The target was the sigma subunit of a eukaryotic AP adaptor complex. Its site was a hydrophobic helical patch bordered by charged side chains, loops and the C-terminal tail.

Target sequence: MIRAILIFNNHGKPRLSKFYEHYSEDTEQQIIRETFHLVSKRDENVCNFLEGGMLIGGSDYKLIYRHYATLYFVFCVDSSESELGILDLIQVFVETLDKCFENVCELDLIFHVDKVHNILAEMVMGGMVLETNMNEIIMQVDAQNKMEKSETLLFHRPNTSPKSATIESLTSSKFDMQ

Starting three-helix, 63-residue minibinder: PVEITEEEEEMYEMYIELYRLFKRIRRSGDPGNPIFAKRLDKLLLKFADRNYEKFREYIRRRR

Backbone model:
Amino acid sequence: MIRAILIFNNHGKPRLSKFYEHYSEDTEQQIIRETFHLVSKRDENVCNFLEGGMLIGGSDYKLIYRHYATLYFVFCVDSSESELGILDLIQVFVETLDKCFENVCELDLIFHVDKVHNILAEMVMGGMVLETNMNEIIMQVDAQNKMEKSETLLFHRPNTSPKSATIESLTSSKFDMQ
Amino acid sequence: PVEITEEEEEMYEMYIELYRLFKRIRRSGDPGNPIFAKRLDKLLLKFADRNYEKFREYIRRRR
């Protein structure tokens, strides 16, 4: 099961934290700091996983992560999760963010953290992976948005034109202005 | 509860408008402003980090 999901930048500033276990607020902040120190000290050419820190699981948990330009995406998981499976899940999550925010950047996570949590909730519930298909995730997020609008909105939606779905590649530059 | 002054609210509204303009540039993909866009991105991130908790609370209340 997934025990926590953490996003922070190259300076350790948090952008999102989701804990699937109960911790005090002070302990959550200490776990975030510990996790940043553990992942940020590794050579970028070394493997994308390591044992959990003193505050989150130790040897019973793994920290599985990807580094995308300015952001670290870290999943803390137990032994029931495959490393390659979680690495693929991180990639799907970033691809979904990029589709939803149309050329995603770090500021999108700051300004729209609730939407990021909604996307994550369609992928993971209570630490269990629910969905790994990007199109299904987007469809469920769009269905949730329509339900919220139908409860509060009486006006027609603006005309929408289809955009090209061509994606050249998802690279470490997704959260950079290169 | 976090106290947010009227002066801070005006500053946060200007910051939100700057973010909207930045996203318009980013979505356009116009290569004519890559240096400007990169500098603006860094400045907007610096601003967000100065008062992160207050700004996040303002965004939450604004919705």

All structures and binding outcomes here were computed, not measured. Each mutant was built from and compared with the best design so far, called the reference.

## Mutant 1: R26L/D49E

R26L/D49E was predicted to reduce affinity and was dropped. In binder helix 1, R26 had hydrogen-bonded to target N103 and V104, while D49 in helix 2 had formed a salt bridge with target R15. Leucine cannot make side-chain hydrogen bonds, a plausible cost, but the mutant could not be placed reliably on the target.

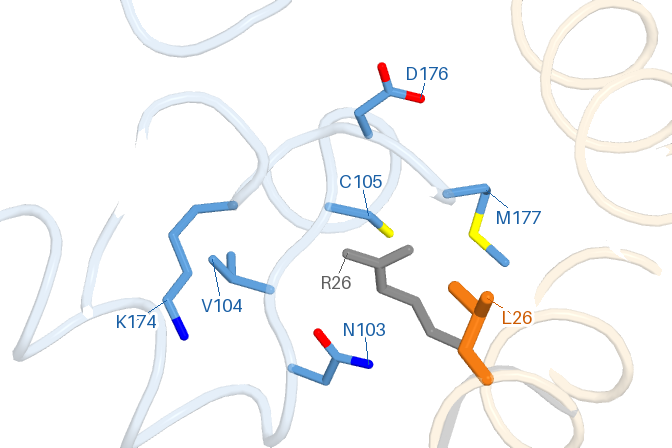
R26L overlaid on the reference pose, with the old side chain gray, the new one orange and target residues, including N103, V104 and C105, blue. Each close-up shows one of several predicted models, with close polar atoms joined by dashes; only those that persist from model to model count as bonds in the text.

## Mutant 2: R20E

The computed call for R20E was a gain in binding, making it the reference. Neither side chain at this helix 1 position kept a lasting contact with the target. Far along the binder, R63 gained a hydrogen bond to the backbone of target F111, but the contacts offered no direct explanation.

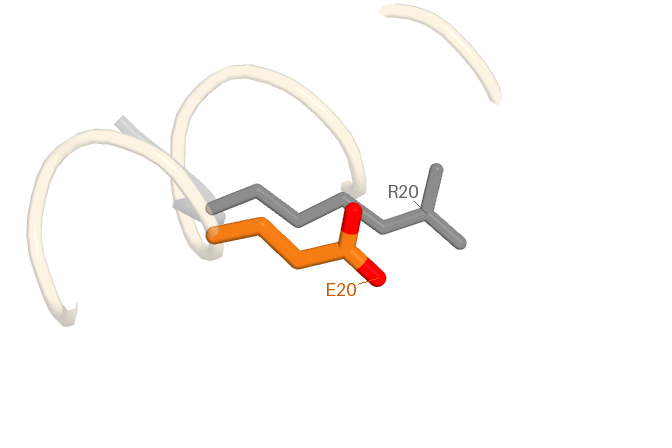
R20E, with no target residue near enough to draw.

## Mutant 3: Y19W/L45I

Prediction placed Y19W/L45I far below the reference. Binder Y19 in helix 1 had nestled against target L107 and F111 and hydrogen-bonded to D108 and H112. Binder L45 in helix 2 had touched target E106 and L107. No dependable pose emerged, so tryptophan's bulk and missing hydroxyl were only suspects, as was isoleucine's branching.

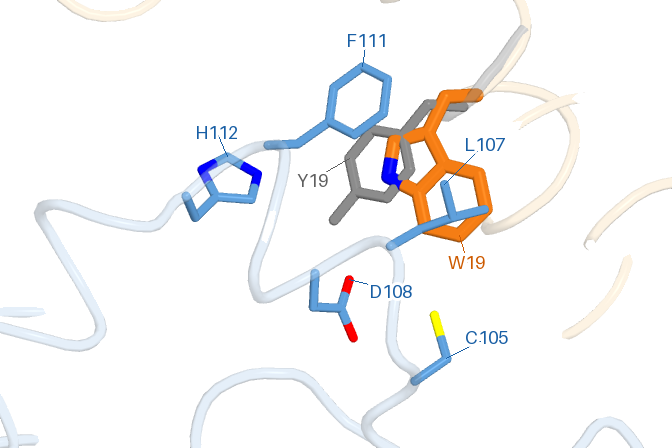
Y19W overlaid on the reference pose beside target L107, D108, F111 and H112.

## Mutant 4: A48Y/D49S

The binder bearing A48Y/D49S was modelled as engaging the target far less tightly than the reference. In helix 2, A48 had sat against target I110, where tyrosine may not fit, and serine lacks the charge with which binder D49 had paired with target R15. The mutant's placement was too uncertain to confirm either idea.

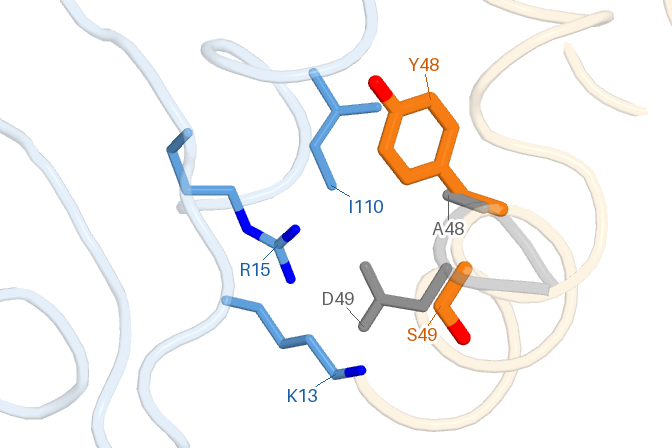
A48Y/D49S overlaid on the reference pose near target K13, R15 and I110.

## Mutant 5: R56Q/R63Q

Following R56Q/R63Q, the binder was expected to bind far more tightly, and both mutations were kept. Position 56 in helix 3 traded contact with target V113 for a hydrogen bond to the I110 backbone. At the binder's C-terminus, Q63 hydrogen-bonded to target D114, replacing arginine's salt bridge there and its bonds to F111 and H112. Binder K23 also lost its bond to the target E102 backbone. Shorter, neutral amides may have suited this edge better, though neither mutation was tried alone.

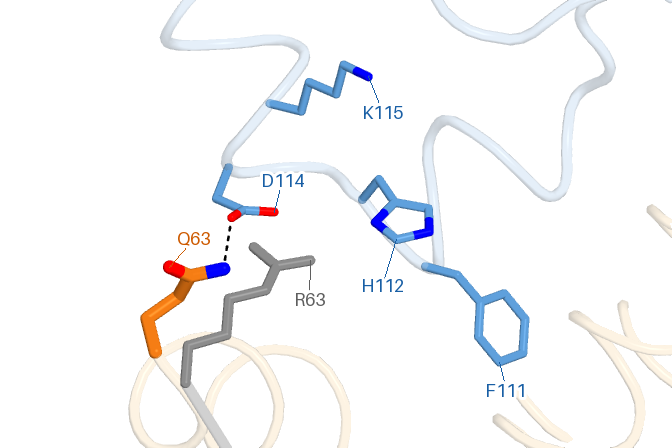
R63Q beside target F111, H112 and D114.

## Mutant 6: F22G/D49E

F22G/D49E was predicted to be a much weaker binder than the reference. Glycine erased the contacts of helix 1 residue F22 with target L107 and M177, and binder K23 and R26 lost contacts too. Binder E49 kept the salt bridge to target R15, so the missing ring and glycine's poor helix propensity were the likelier causes.

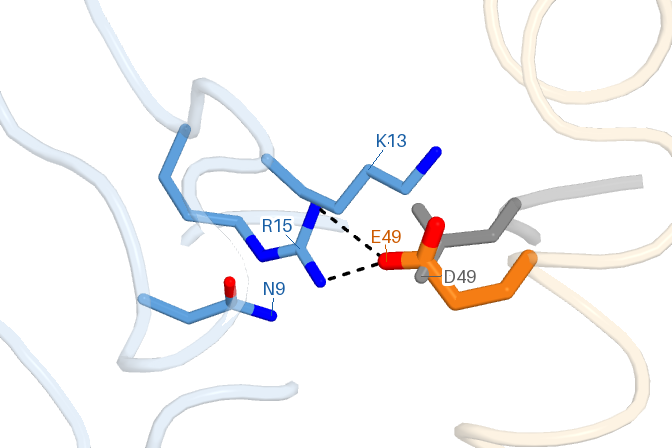
D49E near target N9, K13 and R15.

## Mutant 7: K38R

K38R was computed to be about affinity-neutral and was not kept. In helix 2, lysine had only grazed target M177 and Q178, whereas arginine rested against D176. Binder Q63 lost its hydrogen bond to target D114. Exchanging one long, positive side chain for another beside the tail apparently mattered little.

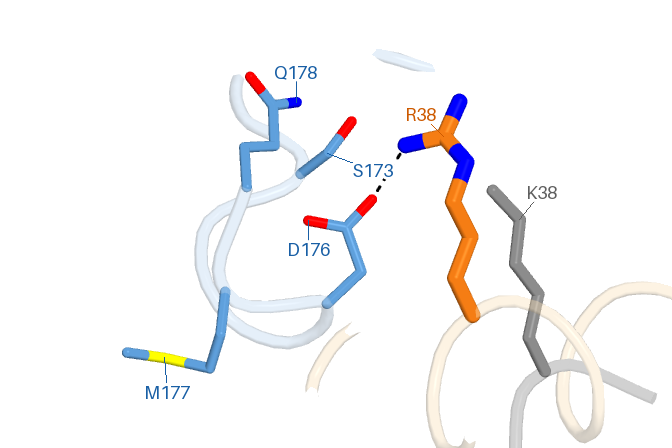
K38R beside target D176, M177 and Q178.

## Mutant 8: D41N/I59L

The call for D41N/I59L was a predicted gain, and this became the reference. In helix 2, N41 hydrogen-bonded to the backbone of target M177, which aspartate had merely touched. In helix 3, L59 retained isoleucine's contact with target F111. Asparagine's ability to donate a hydrogen bond may have helped, though leucine could also have fitted better.

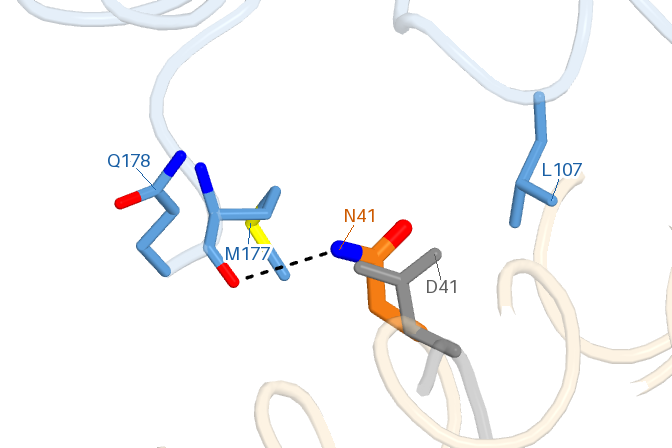
D41N near target L107, M177 and Q178.

## Mutant 9: R27Q/L45Q

Modelling put R27Q/L45Q about level with the reference, which stayed. In helix 1, Q27 gave up a salt bridge to target E102 but bonded to the F101 backbone. Binder Q45 kept leucine's contacts, reached target I110 and hydrogen-bonded to R15 and E106, while binder Y52 lost touch with that isoleucine. Gains and losses may have cancelled.

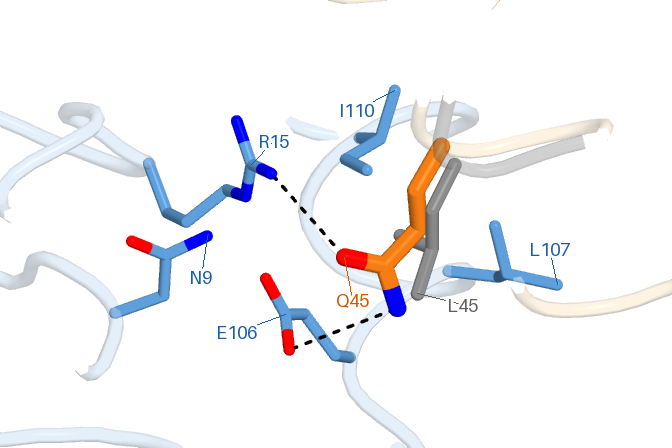
L45Q among target R15, E106, L107 and I110.

## Mutant 10: I16V/Y58F

The binder carrying I16V/Y58F was predicted to hold the target about as tightly as the reference and was set aside. The smaller V16 in helix 1 still reached target F111, and position 58 in helix 3 made no persistent target contact either way. The deleted methyl and hydroxyl seemed dispensable.

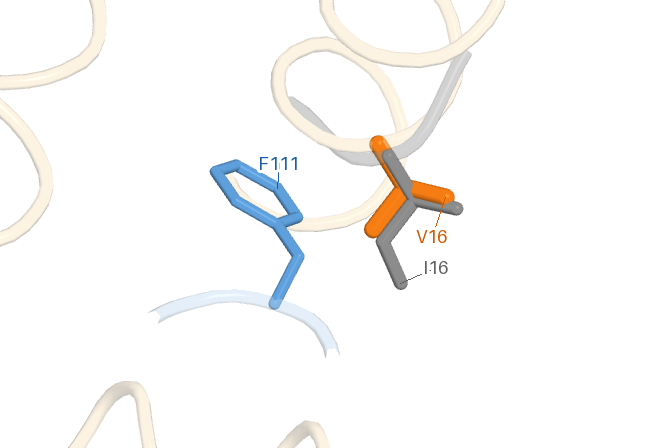
I16V beside target F111.

## Mutant 11: K38R/L44I

After K38R/L44I, expected binding was about the same, so the reference stood. Binder K38 had by now acquired a hydrogen bond to the target Q178 backbone, whereas arginine only brushed M177. In helix 2, I44 kept contact with target L107 and added F111, but binder A48 lost target I110, suggesting a roughly even trade.

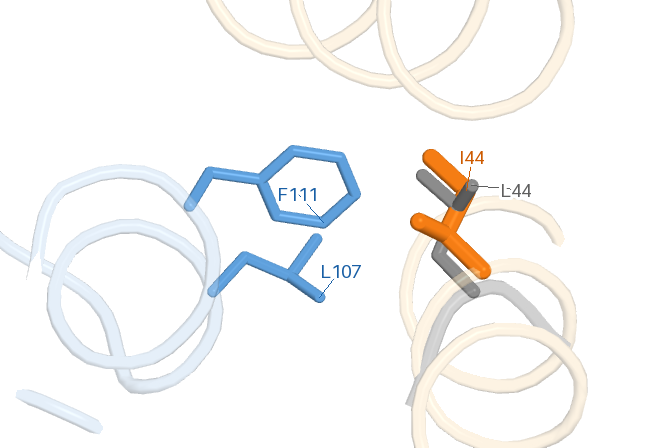
L44I beside target L107 and F111.

## Mutant 12: L45V/Q56S

L45V/Q56S was predicted to reduce affinity sharply. Binder V45 still touched target E106 and L107 and added I110, but S56 lost the bond to that residue's backbone, perhaps because serine was too short. Binder Y52 and F55 also came off target I110, suggesting a poorer seat for helix 3.

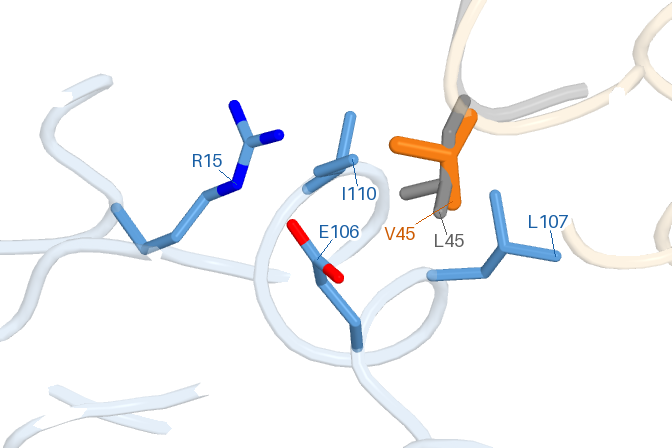
L45V near target R15, E106, L107 and I110.

## Mutant 13: Y19S/L45V

The computed verdict on Y19S/L45V was a large loss in binding. Binder S19 touched only target F111, giving up L107 and the hydrogen bonds to D108 and H112. Binder V45 again reached target I110, while binder Y52 and K23 lost packing. Removing tyrosine was a likely cause, though valine's share remained unresolved.

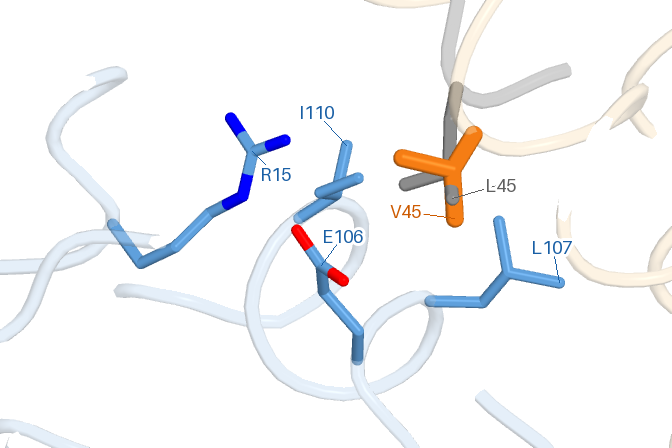
L45V with target R15, E106, L107 and I110 around it.

## Mutant 14: K38H/Q56F

K38H/Q56F landed far below the reference in predicted binding. Binder H38 lay against target Q178 and binder F56 against target I110 and V113, but both positions lost their hydrogen bonds to the target backbone. Binder Y52 and F55 again left target I110. Ring contacts apparently could not replace what was lost.

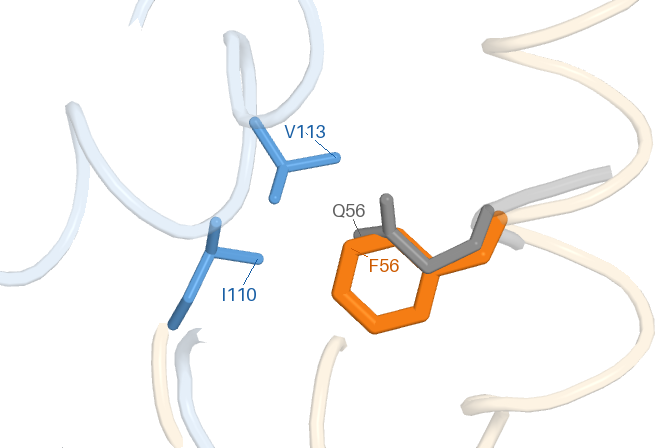
Q56F beside target I110 and V113.

## Mutant 15: Y19V

With Y19V, the binder was modelled as gripping the target far less tightly than the reference. Valine kept only the contact with target F111, and binder K23 lost its bond to the target F101 backbone. This single mutation isolated the importance of Y19, probably because its ring spanned the patch while its hydroxyl reached target D108 and H112.

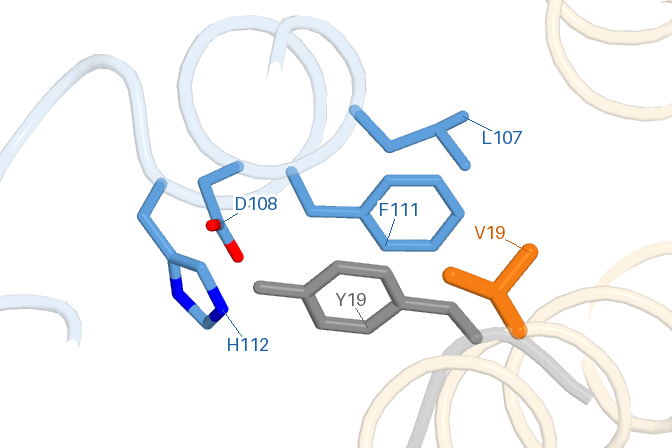
Y19V facing target L107, D108, F111 and H112.

## The final design and its interface

The best design was mutant 8, carrying R20E/D41N/R56Q/I59L/R63Q. It was predicted to bind far better than the start, with a confidently modelled interface.

Final sequence: PVEITEEEEEMYEMYIELYELFKRIRRSGDPGNPIFAKRLNKLLLKFADRNYEKFQEYLRRRQ

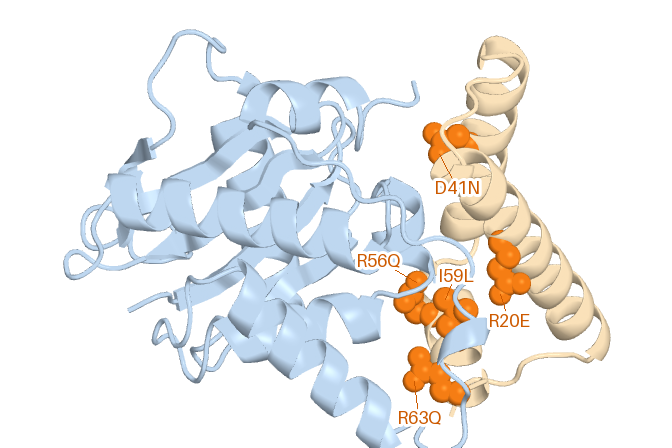
The final complex, with the target pale blue, the binder pale orange and side chains changed from the start as orange spheres.

The predictions favored hydrophobic cover over target L107, I110 and F111, supplied by binder Y19 and F22 along with Y15, I16, L44, L45, A48, Y52, F55 and L59. Around that core, binder K23, R27 and D49 paired with target D108, E102 and R15, respectively, and binder R26 bonded to the target's loop backbone. Neutral amides were favored at binder positions 41, 56 and 63, as was glutamate at 20, away from the interface.

Conservative mutations at binder positions 16, 38, 44 and 58 were tolerated, as was R27Q/L45Q. The clearest thing to avoid was replacing Y19. On the less certain evidence of paired mutations, the predictions also disfavored glycine at 22, leucine at 26, beta-branching at 45, a bulky 48 with an uncharged 49, and serine or phenylalanine in place of Q56.